# Reading a Helical Interface: A Minibinder on a Pentacotripeptide-Repeat Protein

The target is the pentacotripeptide-repeat region of a PRORP domain-containing protein from Pentapetalae, a helical repeat protein.

Target sequence: MGKDGRLDTLMKLYMEMQGYSFRPSAPMYVSMIESYVKAGKLDAALRLWDEMKRVDFRPNFGLYTMIVESHAKSGKLDTAMSTFTDMEKAGFLPTSSTYSCLLEMHAASG

The binder is an 81-residue minibinder with three helices.

Starting design: SEEEEEEEEEARRAASRASRLIRRASSALGSGRPDREVENLLQEAFLALIPLVLESEDDELIRRLARRLRRPLRAFARRRA

The two are predicted to dock like this:
Amino acid sequence: MGKDGRLDTLMKLYMEMQGYSFRPSAPMYVSMIESYVKAGKLDAALRLWDEMKRVDFRPNFGLYTMIVESHAKSGKLDTAMSTFTDMEKAGFLPTSSTYSCLLEMHAASG
Amino acid sequence: SEEEEEEEEEARRAASRASRLIRRASSALGSGRPDREVENLLQEAFLALIPLVLESEDDELIRRLARRLRRPLRAFARRRA
């Protein structure tokens, strides 16, 4: 089964809950996004991220940082830079760690 | 490794929490507790499963807990419908 199968089990349950008109809470979005990021499933994480914003839950500093850094480390610089810009527009000040992550991605891609 | 052991211990704690929350949701449902309370317990049980996806290599445990959660979830949905 592996990690992909465990994620599939989780997503099927999530979809079932949505089908019963359960509305995901902000912590549920954060936890789901974190799970997919840690599993390297960045496309699924980004879809949940977009959904979270669409339903007017505002991501916090930690989640912005996670999306930026995970995408930078995966070579997805367009998404990383776009999210970094949105992070600043949301009023969050990126840390030196976030800048270092973006620099490391450029070095790795070089 | 120490990271793997720490992850397994965290997974055990998450499994215990998920199991307790599933039992509490089932009990609250059977006792006629308010719908909001039952819904919150079901959502918390789901949240408790998330660390297991990341921390546990026990695929069957996750499937079993998901099956256990589905029972009160479906019963609650039918009652509320």

Helices 2 and 3 of the binder hold the target, while helix 1 makes no listed contact. On helix 2, F46 sits deepest, against the target's L10, L13, Y14, M17, M28 and M32. E39 and L42 lie over the target's F22, and V53 meets R6, L7 and L10. On helix 3, D59 pairs with the target's R6, R70 and R74 pair with E16, and L73 rests on M17, Y20 and F22.

Each variant below is compared with the baseline, meaning the best design so far. Structures and outcomes alike are computed: which way each mutation shifts binding is a prediction that no experiment has checked.

## The face of helix 2

The first variant combines E39Q, F46V and L52F, all on helix 2. If these are engineered into the binder, the target is predicted to find it a far looser partner, so the baseline stays. E39 lies on the target's F22, F46 fills the greasy pocket from L10 to M32, and L52 only grazes R6. The variant has no reliably predicted placement on the target, so its new contacts cannot be read. One plausible factor is F46V, since valine is much smaller than phenylalanine, but the three mutations are not separated.

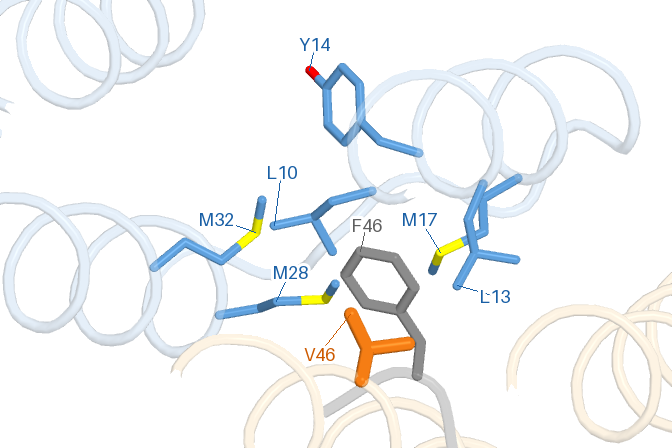
Close-up of F46V, with the old side chain in gray, the new one in orange and target residues L10, L13, Y14, M17, M28 and M32 in blue. In every panel, a dashed line is a polar contact in that particular model; only those that persist from model to model count as bonds in the text.

The next variant carries E39Q, L42K and S56Q. As a result of these mutations, predicted affinity toward the target is lost by a wide margin, and the baseline is kept. E39 and L42 both rest on the target's F22, while S56, in the loop after helix 2, makes a backbone hydrogen bond to R6. Again the placement is too uncertain to show what replaces them. L42K may contribute, because it puts a charge where a greasy side chain met an aromatic ring.

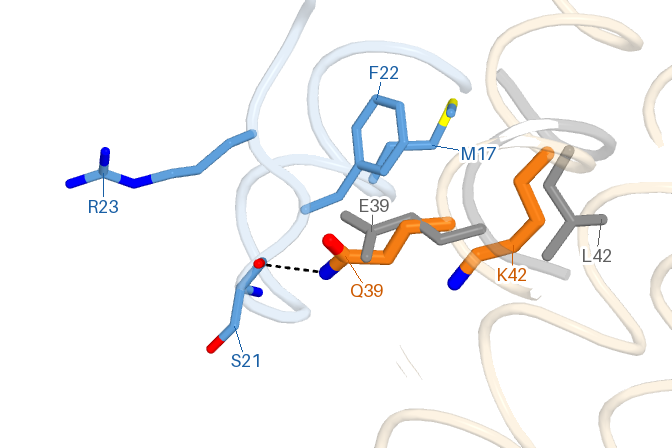
Close-up of E39Q and L42K, with target residues M17, S21, F22 and R23.

## Helix 3 and the end of helix 2

R70M is a single mutation on helix 3. Seemingly, the R70M variant's predicted affinity for the target is lower than the baseline's, and the baseline stands. R70 lies along the target's E16 and forms a salt bridge with it. M70 still touches E16 and adds L13, but the salt bridge is gone. Because nothing else is mutated, the result points to this position: methionine's greasy contact probably does not repay the lost charge pairing.

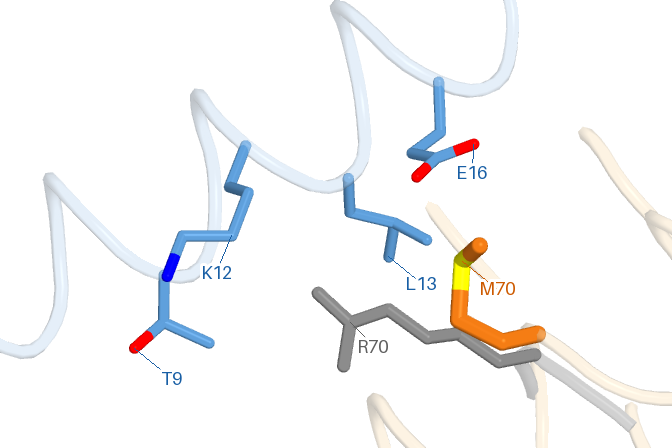
Close-up of R70M, with target residues T9, K12, L13 and E16.

Now L54M, near the end of helix 2, joins R63E and F76W on helix 3. The binder bearing all three is predicted to engage the target more tightly than the baseline does, and it becomes the new baseline. M54 keeps contact with the target's S35 but loses K38. R63 merely grazed M1 and T9, whereas E63 hydrogen-bonds to T9. W76 stays on F22, as F76 did. Nearby, Q43 trades a hydrogen bond to the backbone of R23 for one to S25. The new bond at E63 is a plausible contributor, though the credit cannot be divided among the three.

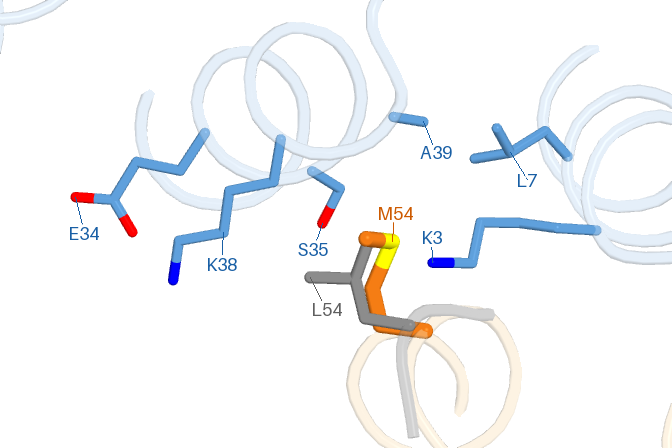
Close-up of L54M, with target residues K3, L7, E34, S35, K38 and A39.

## The far half of helix 2 and the loop after it

I50L is made alone, on helix 2. If it is engineered into this binder, the target is predicted to find it an essentially unchanged partner, and the baseline stays. I50 touches the target's L10, S31 and M32, and L50 touches the same three. Leucine and isoleucine are equally greasy and alike in size, which probably explains the tie. Small shifts elsewhere, such as M54 leaving S35 and L49 reaching L10, bring no clear net change.

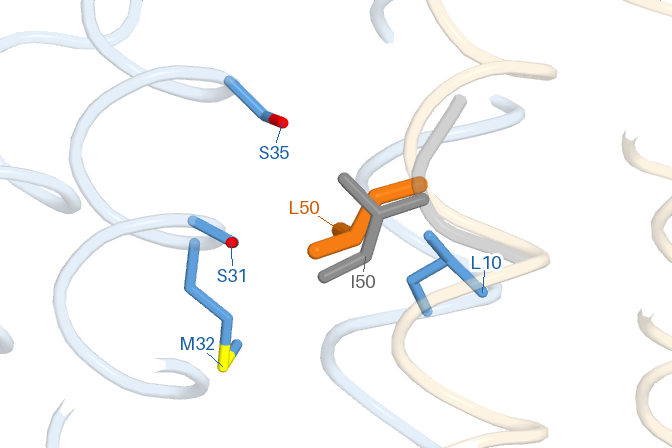
Close-up of I50L, with target residues L10, S31, M32 and S35.

S56Q now appears by itself, in the loop. As a result of S56Q, predicted affinity toward the target is neither gained nor lost to any clear extent, so the baseline is unchanged. The hydrogen bond from residue 56 to the target's R6 is present before and after. It comes from the binder's backbone, so the side chain probably matters little here.

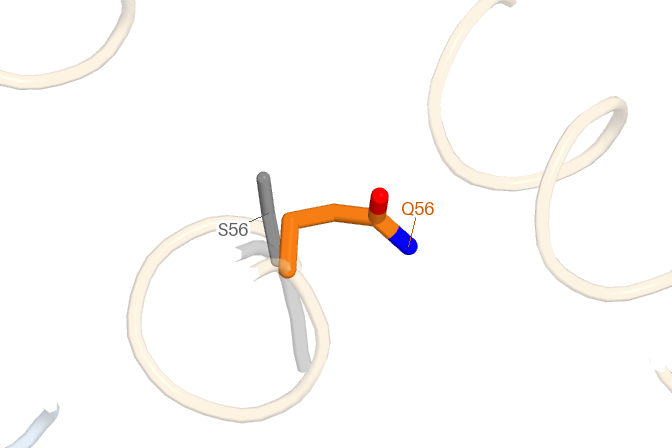
Close-up of S56Q, where no target residue is close enough to be drawn.

## Helix 3 around Y20

This variant pairs E39H on helix 2 with E63D and L73Q on helix 3. Seemingly, its predicted affinity for the target is far lower than the baseline's, and the baseline stays. H39 remains on the target's F22 and even gains a hydrogen bond to the backbone of R23. D63 loses its predecessor's hydrogen bond to T9. L73 touched M17 and Y20, but Q73 keeps only M17. R74 also gives up its salt bridge with E16. Polar glutamine probably suits this greasy spot poorly, though the other two mutations may share the blame.

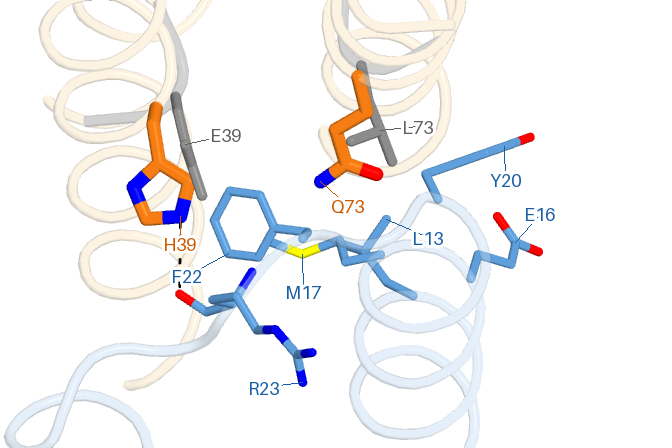
Close-up of L73Q and E39H, with target residues L13, E16, M17, Y20, F22 and R23.

L73Y, A77E and R80K change three positions along helix 3. The binder bearing them is predicted to engage the target far less tightly than the baseline does, and it is set aside. Y73 actually gains contacts: it touches E16, M17, Y20 and F22 and hydrogen-bonds to the backbone of E16 and M17. E77 stays against Y20, as A77 did, while K80 loses R80's hydrogen bond to the Y20 backbone. A longer contact list is thus no guarantee of a better prediction. One possible cost is the charge that A77E places against an aromatic ring.

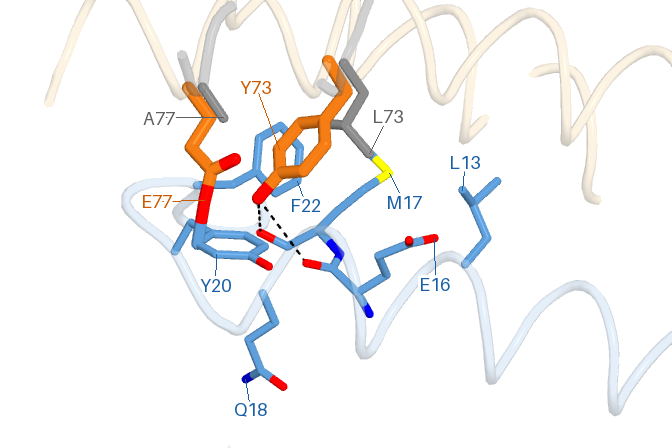
Close-up of L73Y and A77E, with target residues L13, E16, M17, Q18, Y20 and F22.

## Around R6, and beyond the contact surface

L49V on helix 2, S56R in the loop and I62A on helix 3 come together next. If they are engineered into this binder, the target is predicted to find it much the same partner, and the baseline stays. L49 only grazed L10 and L13, and V49 has no steady contact. R56 keeps the backbone hydrogen bond to the target's R6, and A62 still touches R6. With the contacts at 56 and 62 preserved, a near tie is unsurprising, although opposing effects could also cancel.

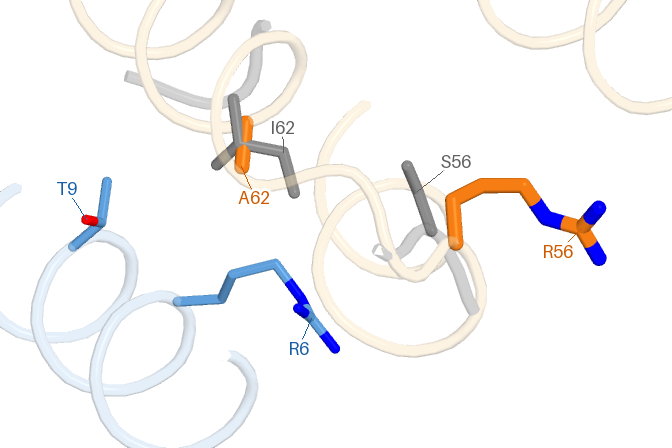
Close-up of I62A and S56R, with target residues R6 and T9.

D35I sits at the start of helix 2, away from the target. As a result of D35I, predicted affinity toward the target is gained, and this variant becomes the baseline. Neither D35 nor I35 has a steady contact with the target. Elsewhere, L49 reaches L10, L52 gains a backbone hydrogen bond to R6 and I62 touches T9, while Q43 leaves F22 and M54 leaves S35. The mutation stands alone, so the gain belongs to it, but these mixed shifts do not explain why.

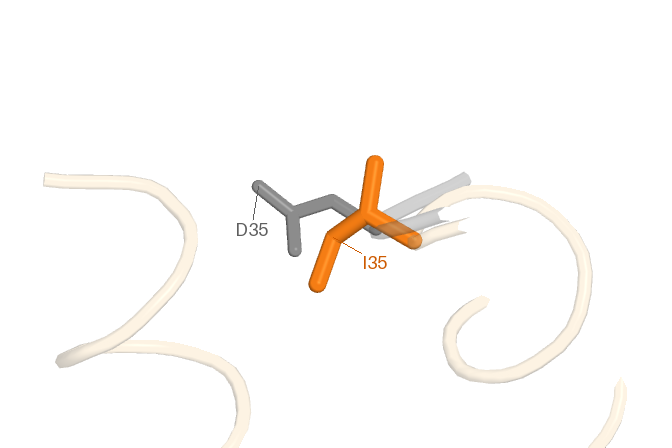
Close-up of D35I, where no target residue is close enough to be drawn.

M54H on helix 2 is combined with D59L and A66N on helix 3. Seemingly, this variant's predicted affinity for the target is lower than the baseline's, so the baseline stays. M54 touched K3 and K38, but H54 only grazes S35 and K38. D59 formed a salt bridge with the target's R6 and a hydrogen bond to the backbone of G2; L59 keeps just a contact with R6. N66 gains T9 and L13. The lost charge pairing at 59 is a likely cost, though M54H could also contribute.

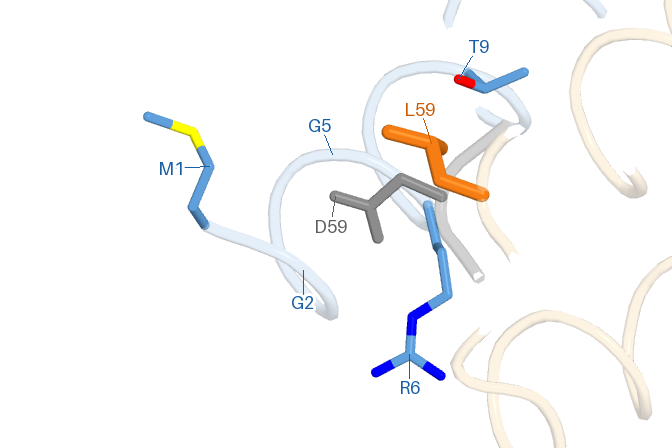
Close-up of D59L, with target residues M1, G2, G5, R6 and T9.

## Around S25 and M28

Q43E and I50V on helix 2 are joined by L69I on helix 3. The binder bearing these mutations is predicted to engage the target more tightly than the baseline does, and it takes over as the baseline. E43 keeps the hydrogen bond to the target's S25 and the contact with M28, and now also lies against S25. V50 keeps S31 but drops L10, and I69 stays on L13 as L69 did. Of the three, only position 43 adds a contact, which makes it a candidate for the gain, not a proven source.

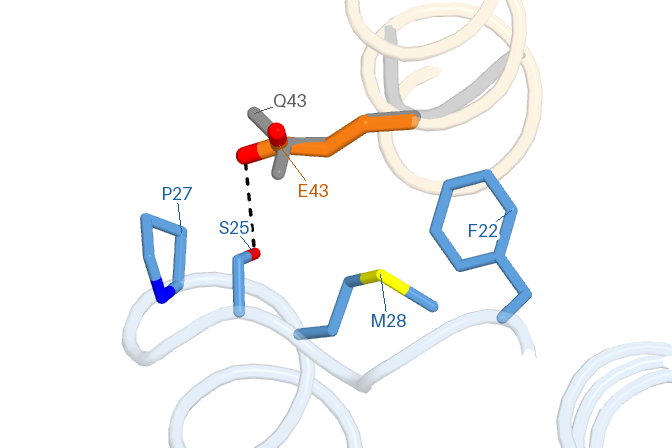
Close-up of Q43E, with target residues F22, S25, P27 and M28.

R24A on helix 1, N40R on helix 2 and I62V on helix 3 form the next set. If they are engineered into this binder, the target is predicted to find it a practically unchanged partner, and the baseline stays. Positions 24 and 40 have no steady contact before or after. V62 touches R6 and T9 just as I62 did, probably because valine is only slightly smaller and equally greasy. Other contacts come and go, with no clear net effect.

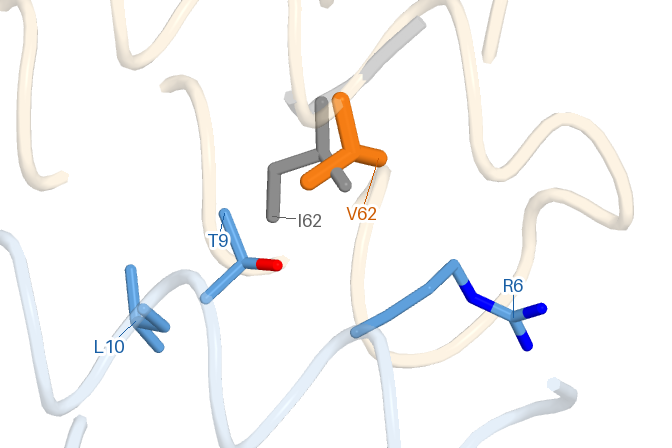
Close-up of I62V, with target residues R6, T9 and L10.

## Both contact helices together

E39S and V53A on helix 2 accompany L73H on helix 3. As a result of these mutations, predicted affinity toward the target is heavily lost, and the baseline stays. S39 only grazes F22, where E39 lay firmly against it. A53 keeps its backbone hydrogen bond to R6 and its contact with L10 but loses L7. H73 holds M17 and Y20, adds F22 and bonds to the backbone of M17. Smaller side chains at 39 and 53 probably cover less of the target, but the three effects remain mixed.

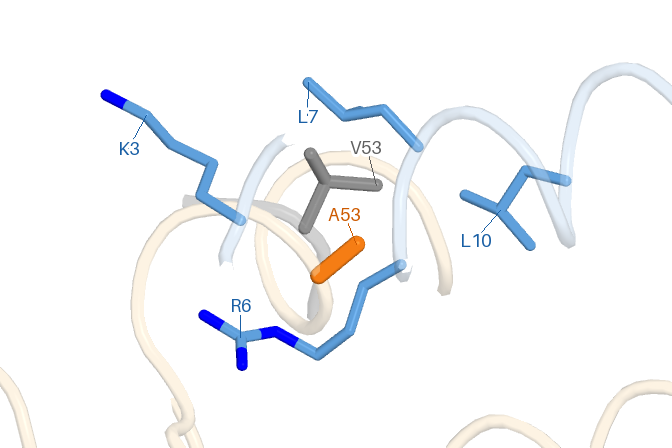
Close-up of V53A, with target residues K3, R6, L7 and L10.

The following variant has E39D and E43I on helix 2 and I62D on helix 3. Seemingly, its predicted affinity for the target is far lower than the baseline's, which therefore stands. D39 only grazes F22. I43 gains F22 and keeps S25 and M28 but loses the hydrogen bond to S25. D62 gains a salt bridge with the target's R6, yet gives up I62's contact with T9. Isoleucine cannot replace the side-chain hydrogen bond at 43, which may be part of the cost.

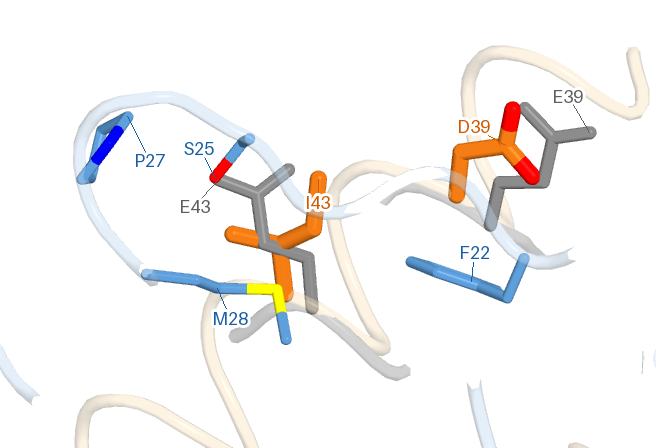
Close-up of E43I and E39D, with target residues F22, S25, P27 and M28.

E43V on helix 2 is now combined with D59P and I62V on helix 3. The binder bearing them is predicted to engage the target far less tightly than the baseline does, and the baseline stays. V43 gains F22 but loses S25. P59 still touches M1 but loses the salt bridge with R6 and the hydrogen bond to the G2 backbone. The backbone bonds from L52 and S56 to R6 vanish too. V62 keeps its contacts, so the likelier costs are at 43 and 59, where polar or charged partners are lost.

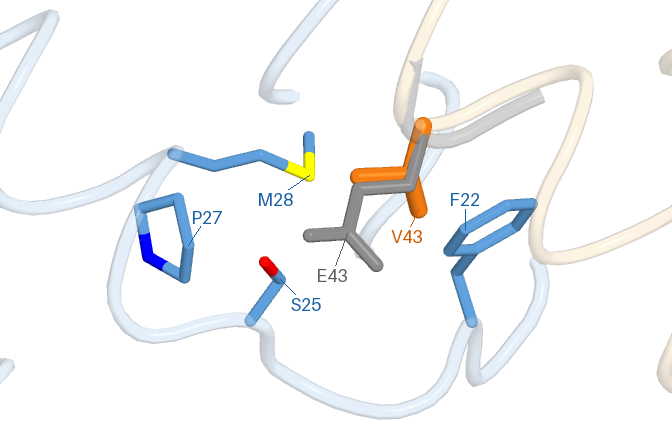
Close-up of E43V, with target residues F22, S25, P27 and M28.

L49Q on helix 2 joins A66P and R80E on helix 3. If they are engineered into this binder, the target is predicted to find it a much looser partner, and the baseline stands. L49 touches L10, A66 grazes T9 and L13, and R80 grazes Y20 and S21. No dependable placement is predicted for the variant, so its contacts cannot be compared. Proline tends to disrupt a helix, making A66P a reasonable suspect, but not an isolated one.

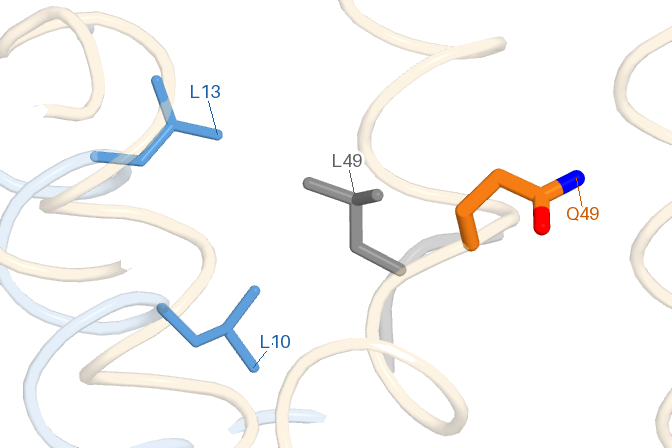
Close-up of L49Q, with the variant laid onto the earlier design's position and target residues L10 and L13 drawn.

## The overall best design

The best design is the one carrying L54M, R63E, F76W, D35I, Q43E, I50V and L69I. Its predicted binding is far better than the starting design's.

Final design: SEEEEEEEEEARRAASRASRLIRRASSALGSGRPIREVENLLEEAFLALVPLVMESEDDELIERLARRIRRPLRAWARRRA

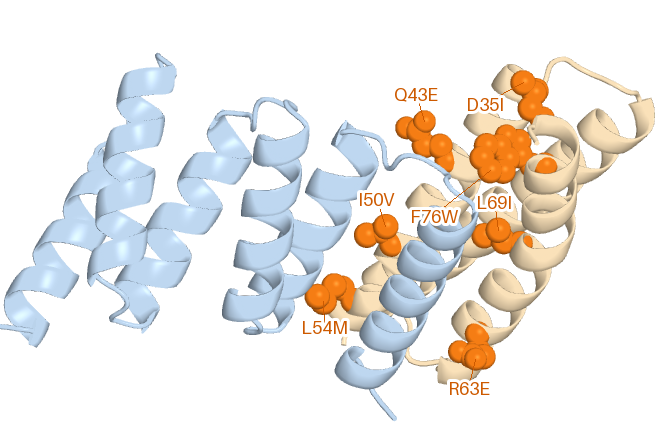
The whole final complex, with the target in pale blue, the binder in pale orange and the side chains that differ from the start as orange spheres.

## What this target wants from a binder

The predictions favor a greasy center with charged and polar contacts around it. On helix 2, F46 fills the pocket between L10 and M32, and L42 covers F22; valine and lysine there appeared only in far weaker combinations. Position 50 accepts isoleucine, leucine or valine. Position 62 tolerates alanine or valine, whereas aspartate came with a large predicted loss.

Charge should match the target's own. R70 opposite E16 has the clearest support, since R70M was tested alone. D59 opposite R6 looks valuable, though both of its replacements came in company. Glutamate at 43, near S25, belongs to an improved set, while isoleucine and valine belong to much weaker ones.

E39 and L73 are best left alone: every replacement tried came with a large predicted loss, though never in isolation. At 73, even added contacts did not help. At 56 the backbone makes the bond, so the side chain is freer to vary. Proline within helix 3 is best avoided, with the caution that it was never tested by itself. Finally, D35I shows that a position without target contact can still matter, for reasons the contacts leave open.